The target is a PemK-like, MazF-like toxin of a type II toxin-antitoxin system from Glycomyces.

Target sequence: MTPAPGQVYRRVERPDSLVVVLSSREDNQRTGWVTVCAYNLTDQVGNLPSAQQLHSIVPAPGYVTWTVHMSVPTSYLRNPIGDVETAALAAARVAMEARFAD

Starting minibinder sequence: MKKKEFKKEVKKTRKLLEKAKKKGSASILVEALINADKLKDSAPKKEKKEVAKLINALGEEGVSFEEKVELFEKIIKTLEKAFS

Predicted complex (target, then binder):
Amino acid sequence: MTPAPGQVYRRVERPDSLVVVLSSREDNQRTGWVTVCAYNLTDQVGNLPSAQQLHSIVPAPGYVTWTVHMSVPTSYLRNPIGDVETAALAAARVAMEARFAD
Amino acid sequence: MKKKEFKKEVKKTRKLLEKAKKKGSASILVEALINADKLKDSAPKKEKKEVAKLINALGEEGVSFEEKVELFEKIIKTLEKAFS
């Protein structure tokens, strides 16, 4: 199944690392690549600035860290966990978009 | 969080919104949005649902900066009414 926005995955080479998909299913399918940002569980939130984090109680309590992102091949993502709250996804996408608004 | 602290943070968020409007700044609007998203989790259930709905609308494709500001006005008004 092609990754879709809001879905949380483990990374193949870093299985203790979670990411949330930002890019559209259509683009992910067309290109074979996905843009993701870090999803840090509540007990793993270190010294990251709160201004860079969006809380989600699902799929497990954590934070979408919209400033920590990358694009990877679809095959890099394994073990779908579930979806973040839609408001957290929406806010993360708005924040990412604004980074390119100049 | 405590009710007094919540109201203080809502006032701070309103100031950020006004600054974003004056400057036409998407990045300041994002700062306000992150604050509002956090605050909704401390709001009563009714206001939390309304703010989440408005954030979802703000994040839809093709929503202009001006439209985002209009939606954010509704967000901040909802938070200002919380606990009243």

The structures and outcomes described here are predictions from a structural model, plausible but never verified by measurement.

Can you tell me whether V30T improves or worsens predicted binding? V30, on the binder's second helix, rests against the target's W66, V94 and A95.

It worsens it, and the starting design remains the incumbent, the best design so far. T30 keeps only A95, although the binder's I34 picks up the target's L54. Threonine has nearly the shape of valine but trades a methyl for a hydroxyl, which probably suits this greasy patch poorly.

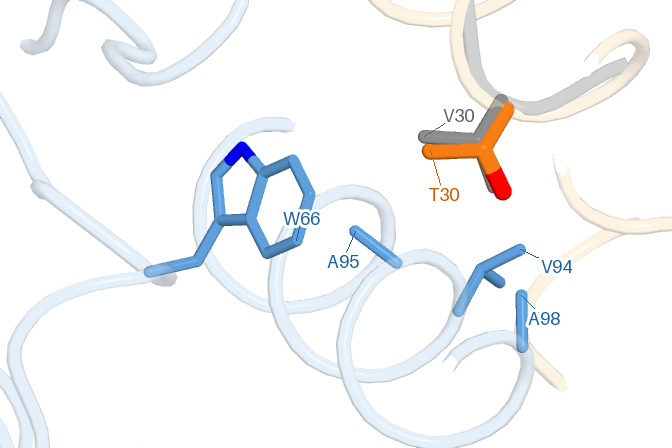
V30T beside the target's W66, V94, A95 and A98, with the old side chain in gray, the new one in orange and target residues in blue. Each close-up shows one of several predicted models, with close polar atoms joined by dashes; the discussion ignores those that don't recur across predictions.

What's the effect of L58I on modelled binding? L58, on the binder's third helix, leans on the target's V94.

Negative, and strongly so. The model can no longer place the binder with confidence, so there are no new contacts to read. Isoleucine is as hydrophobic as leucine but branches next to the backbone, and that shape may fit badly at this point in the helix.

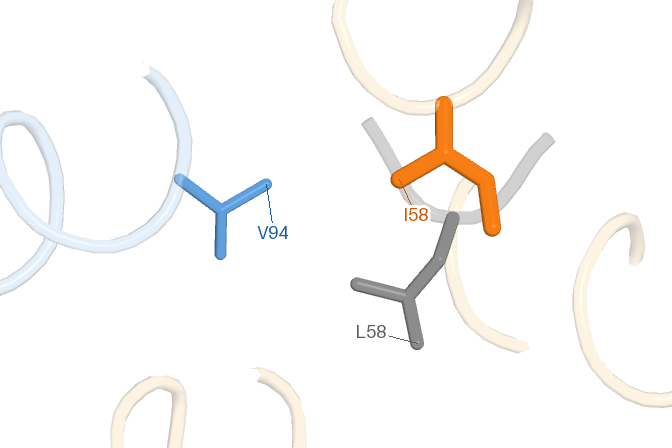
L58I with the target's V94.

Is D41M+N56A+L58Y expected to be affinity-enhancing or affinity-reducing? On the binder's second helix, D41 hydrogen-bonds to the target's H55 and lies near the like-charged E85. On the third, N56 hydrogen-bonds to the target's T86 and the backbone of A87, while L58 meets V94.

Expected to be sharply reducing. No reliable complex emerges. Lost hydrogen bonds or a bulky ring at 58 could be responsible, but the swaps arrive together and none can be singled out.

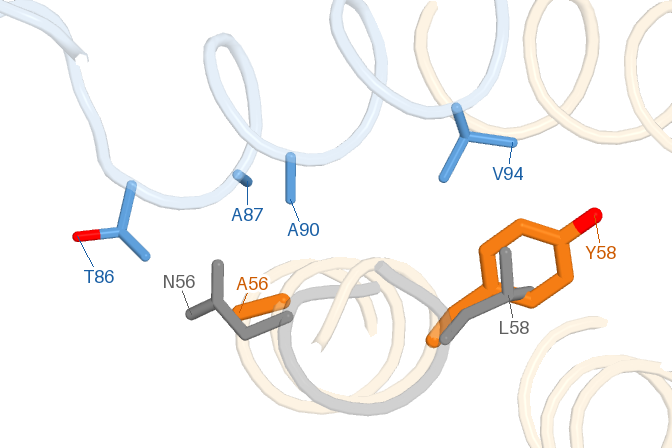
N56A+L58Y with the target's T86, A87, A90 and V94.

Give me a call on D37L: keep, cut, or indifferent? D37, on the binder's second helix, lies against L54 in a target strand.

Keep; predicted binding improves, and this variant becomes the incumbent. L37 holds on to L54 and also reaches the target's helical A87 and A88. Nearby, the binder's I34 gains L54, K40 forms a salt bridge with the target's E85, and D41 meets I57. Burying a carboxylate among nonpolar side chains is costly, so leucine likely removes that penalty while filling the space between strand and helix.

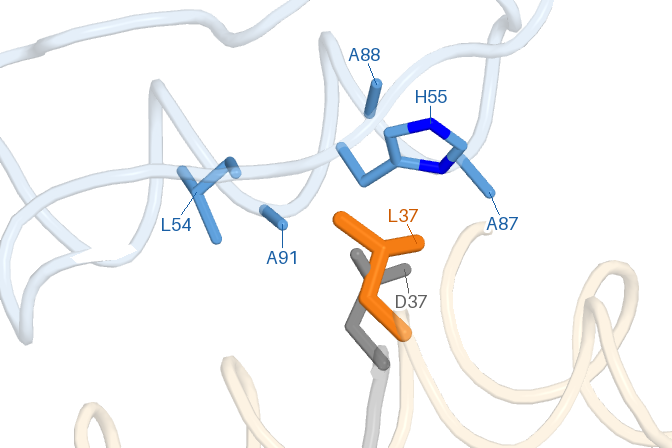
D37L with the target's L54, H55, A87, A88 and A91.

Can A52I+I55Y+G59A be regarded as beneficial for engaging the target? All three sit on the binder's third helix. A52 grazes the target's A87, I55 presses against it, and G59 only brushes A90 and V94.

No, it is inconsequential in the model, and the incumbent stays. I52 settles on A87, Y55 covers A87 and A91, and A59 meets A90. However, the binder's V30 loses V94, and D41 loses both H55 and I57. Gains along one helix seem to be offset along the other.

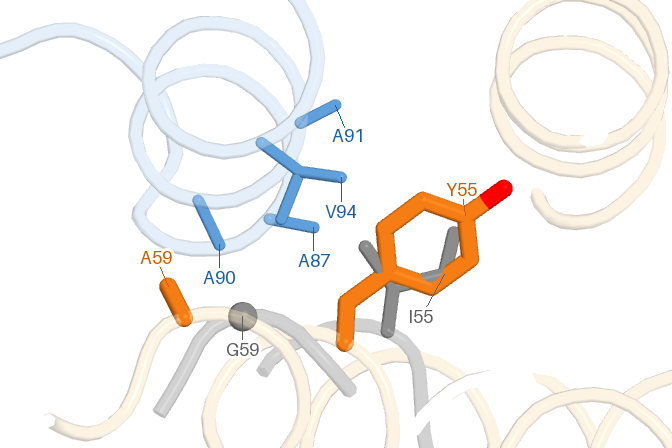
I55Y+G59A with the target's A87, A90, A91 and V94.

Does L33F+N56H improve or worsen predicted binding? L33, on the binder's second helix, nestles against the target's A91 and V94, while N56 makes its hydrogen bonds to T86 and A87.

It worsens it severely, leaving no trustworthy binding arrangement. Both swaps introduce rigid rings against the target's helix. There may be too little room for one or both, though this variant cannot say which.

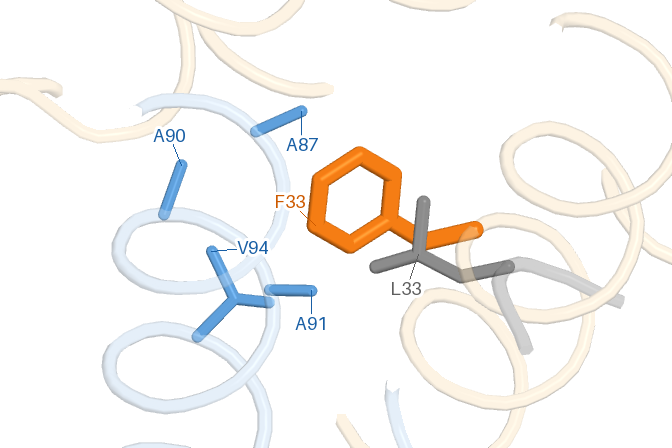
L33F with the target's A87, A90, A91 and V94.

How does K40H+K48D+N56G affect computed binding? The binder's K40 pairs with the target's E85. K48, on the third helix, skims the target's I57, and N56 is bonded to T86 and A87.

Negatively. H40 only grazes E85 and A87, D48 finds no lasting partner, and G56 just brushes A90. The salt bridge and the hydrogen bonds disappear together, and glycine may also loosen the helix. Any of these could contribute.

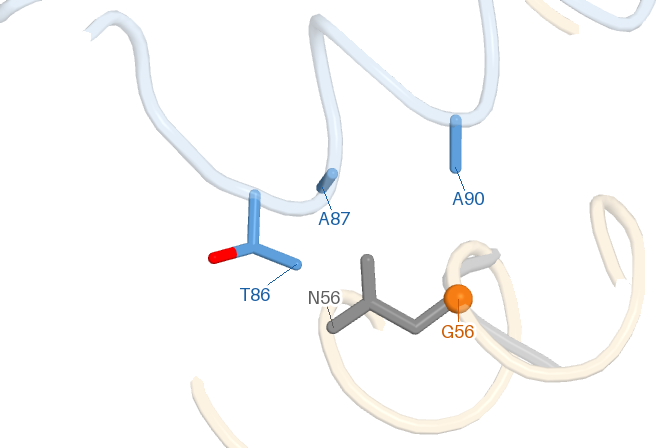
N56G with the target's T86, A87 and A90.

Would you expect A26T+D41L to enhance or reduce affinity? A26, on the binder's second helix, touches the target's A98. D41 hydrogen-bonds to H55 and rests on I57, with the negative E85 close by.

It is expected to reduce it. T26 still touches A98, and L41 lies against H55 and I57, but the hydrogen bond is gone and the binder's L58 slips off V94. Relief from charge repulsion apparently fails to cover those losses, although the threonine may share the blame.

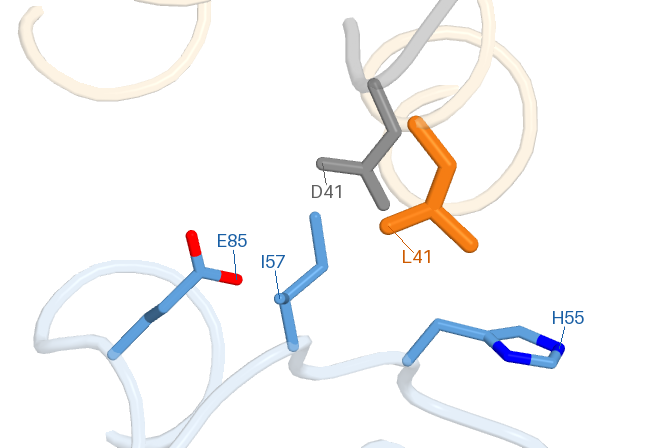
D41L with the target's H55, I57 and E85.

Keep, cut, or indifferent: what is your call on N56V? Here the binder's N56, with its hydrogen bonds to the target's T86 and A87, changes alone.

Indifferent; predicted binding is flat, and the swap is not carried forward. V56 sits against both residues without hydrogen-bonding. This suggests that nonpolar contact can stand in for those bonds, and that their loss alone is unlikely to explain the earlier setbacks involving this position.

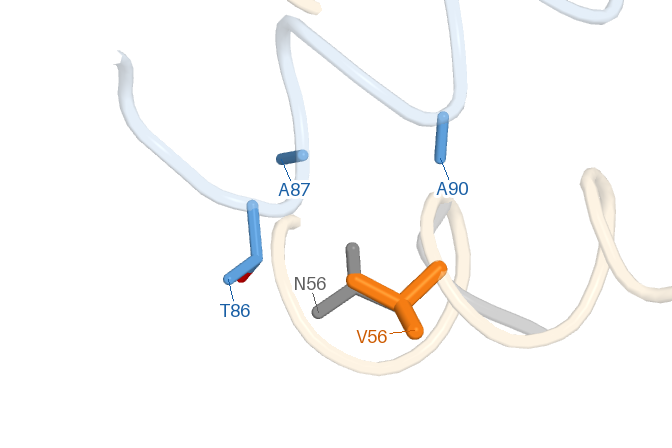
N56V with the target's T86, A87 and A90.

Can K38Y+N56E be regarded as beneficial for target engagement? In the incumbent, K38 on the second helix lies against the target's H55, and N56 still bonds to T86 and A87.

Yes, it is predicted to be beneficial, and both swaps join D37L in the new incumbent. Y38 rests on H55, while E56 touches T86 and A87 without the hydrogen bonds. The partners hardly change, so the contacts do not explain the gain. Tyrosine's broad ring may cover the surface better, but this pair does not isolate it.

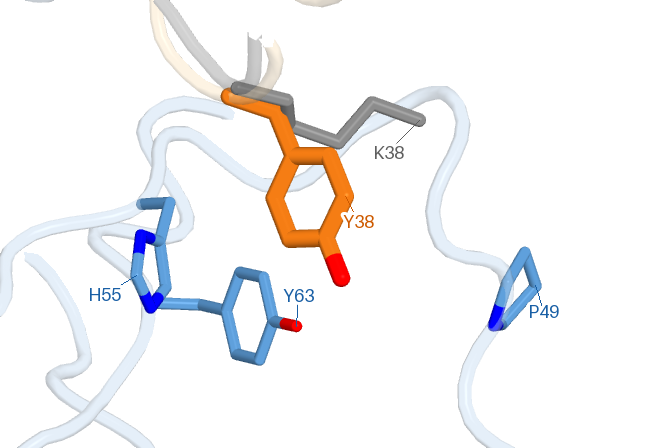
K38Y with the target's P49, H55 and Y63.

Can you tell whether A26M+A52I improves or worsens modelled binding? The binder's A26 touches the target's A98, and A52 makes glancing contact with A87.

Neither; it looks neutral, so the incumbent holds. M26 stretches across the target's E97, A98 and A101, and I52 meets A87. The binder's E56 gains a hydrogen bond to T86 but lets go of A87. These positions appear to lie at the rim, where extra contact buys little.

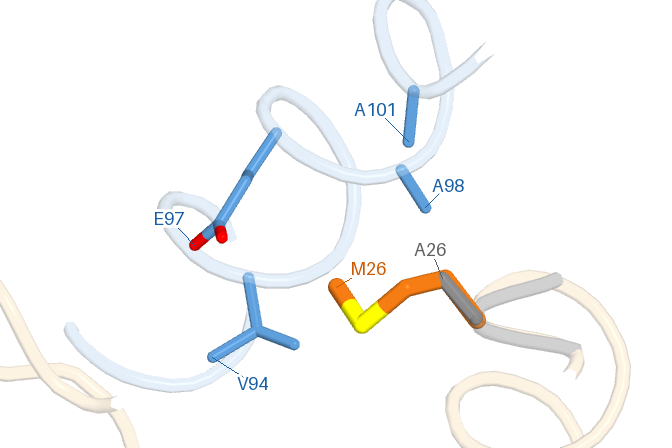
A26M with the target's V94, E97, A98 and A101.

What is the predicted effect of N35L+L58M+G59A on binding? N35, on the binder's second helix, has no stable target partner. L58 leans on the target's V94, and G59 skims A90 and V94.

Positive, and all three swaps enter the incumbent. L35 grazes the target's P49, M58 touches V94 only lightly, and A59 seats against A90. Elsewhere, the binder's Y38 gains a hydrogen bond to the backbone of V45, I55 reaches A91, and E56 shifts from A87 to A90, while V30 loses V94. Alanine may steady the helix and flexible methionine may let it settle. Still, G59A also appeared in a neutral variant, and no single swap can claim the credit.

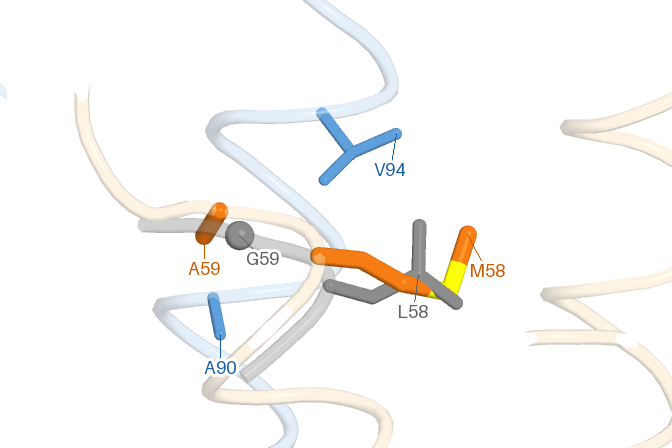
L58M+G59A with the target's A90 and V94.

Is I34A expected to be affinity-enhancing or affinity-reducing? I34, on the binder's second helix, spans the target's P49, A51, L54 and W66.

Expected to be neither, and the incumbent keeps its isoleucine. A34 retains only A51. The binder's E31 also comes to touch A51, and Y38 meets G46 while losing its hydrogen bond to V45. The neighbors may compensate, but the contacts do not fully explain the tolerance. A residue that touches a lot need not be essential.

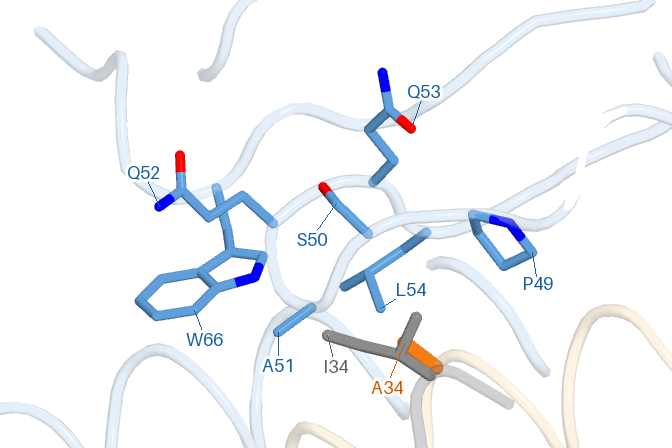
I34A with the target's P49, S50, A51, Q52, Q53, L54 and W66.

Give me a call on L37A: keep, cut, or indifferent? The binder's L37 now sits among the target's L54, H55, A87 and A88.

Cut; predicted binding worsens. A37 makes no persistent contact with the target, and the binder's I55 reaching A90 does not make up for it. Alanine is nonpolar but probably too short to fill the space. Leucine's advantage over aspartate therefore seems to involve its bulk as well as its lack of charge.

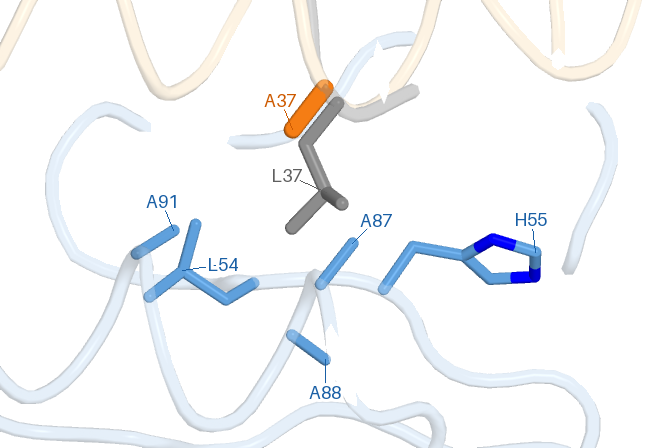
L37A with the target's L54, H55, A87, A88 and A91.

Can L37F+A59R+K68Q be counted as beneficial for engaging the target? The binder's L37 fills the space between the target's L54, H55, A87 and A88, and A59 faces A90. K68, on the fourth helix, lies along V94 and forms a salt bridge with E97.

No, it is highly detrimental in the model, which finds no convincing placement. Phenylalanine may overfill the space, arginine may crowd A90, and glutamine lacks the charge for a salt bridge. Their separate effects remain unknown.

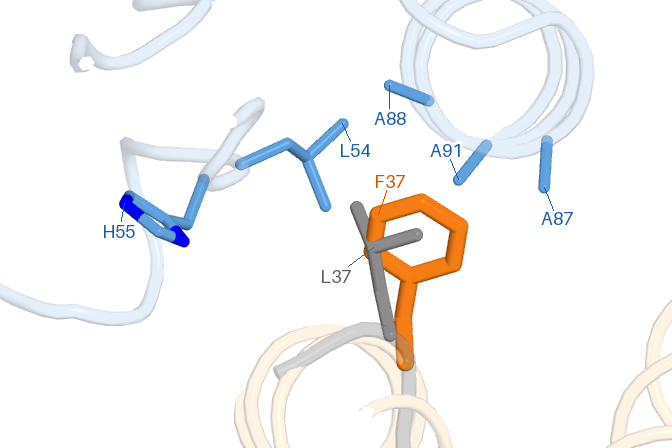
L37F with the target's L54, H55, A87, A88 and A91.

Does Y38K improve or worsen predicted binding? In the incumbent, Y38 hydrogen-bonds to the backbone of the target's loop residues V45, G46 and N47, and lies against L48, P49 and H55.

It worsens it. The restored lysine merely brushes the target's Y63. The binder's E9, on the first helix, also loses L48, while I34 loses P49 and L37 loses H55. This swap isolates the tyrosine's value in the current design: its ring and hydroxyl likely hold the loop where neighboring binder residues can reach it.

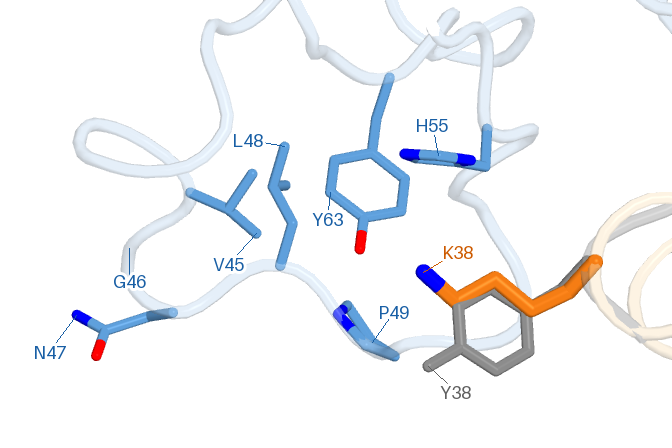
Y38K with the target's V45, G46, N47, L48, P49, H55 and Y63.

What's the effect of E56L+M58E on computed binding? On the binder's third helix, E56 rests against the target's T86 and A90, and M58 lightly touches V94.

Negative, so the incumbent stands. L56 adds A87 to its partners and E58 still grazes V94, but the binder's L37 loses H55. Since valine was tolerated at 56, the likelier cause is a charge at 58 beside a nonpolar surface, though the swaps are not separated.

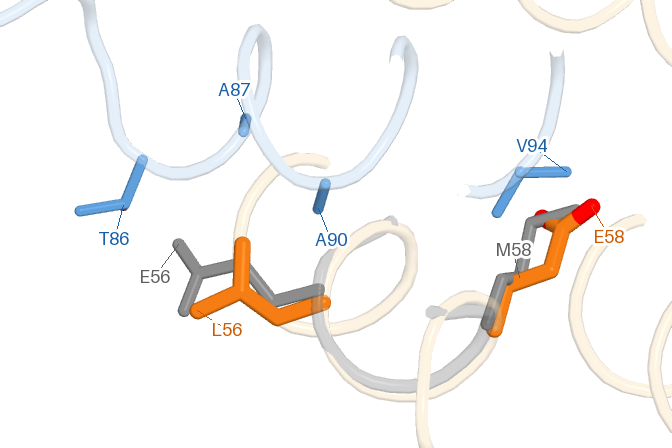
E56L+M58E with the target's T86, A87, A90 and V94.

The best design overall carries N35L+D37L+K38Y+N56E+L58M+G59A. It is predicted to bind far better than the starting design, and its interface is modelled with confidence.

Final sequence: MKKKEFKKEVKKTRKLLEKAKKKGSASILVEALILALYLKDSAPKKEKKEVAKLIEAMAEEGVSFEEKVELFEKIIKTLEKAFS

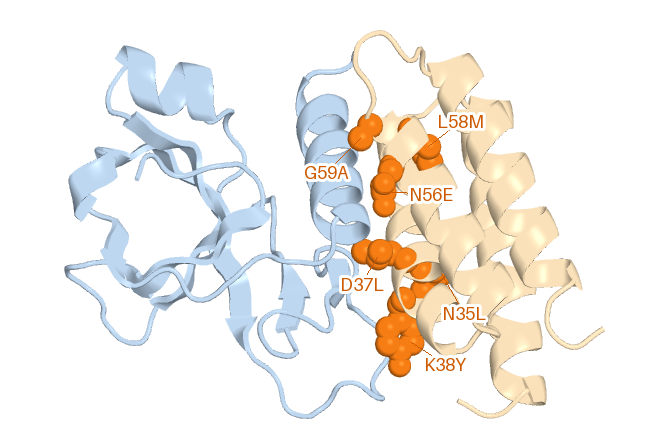
The whole final complex, with the target in pale blue, the binder in pale orange and the side chains that differ from the start as orange spheres.

The predictions favor a binder whose second and third helices lay well-fitted nonpolar side chains against the target's L54, W66 and the helical face from A87 to A95. The clearest preferences are leucine at binder position 37, between the target's strand and helix; tyrosine at 38, against H55 and the V45 to P49 loop; and valine over polar threonine at 30, beside W66. The best design also has L33, I55 and a small A59 along the target's helix, with methionine at 58 near V94. Around this core, it keeps the binder's K40 paired with E85, D41 with H55 and K68 with E97, although these pairings were only altered alongside other swaps.

Binder position 34 tolerates alanine, 56 tolerates valine, and extra bulk at 26 and 52 brings no predicted gain. The predictions argue against aspartate or alanine at 37, lysine at 38 and isoleucine at 58. More tentatively, since the evidence comes from combined swaps, they discourage aromatic rings at 33, 37 and 58, glycine or histidine at 56, a charge at 58 and a long side chain at 59.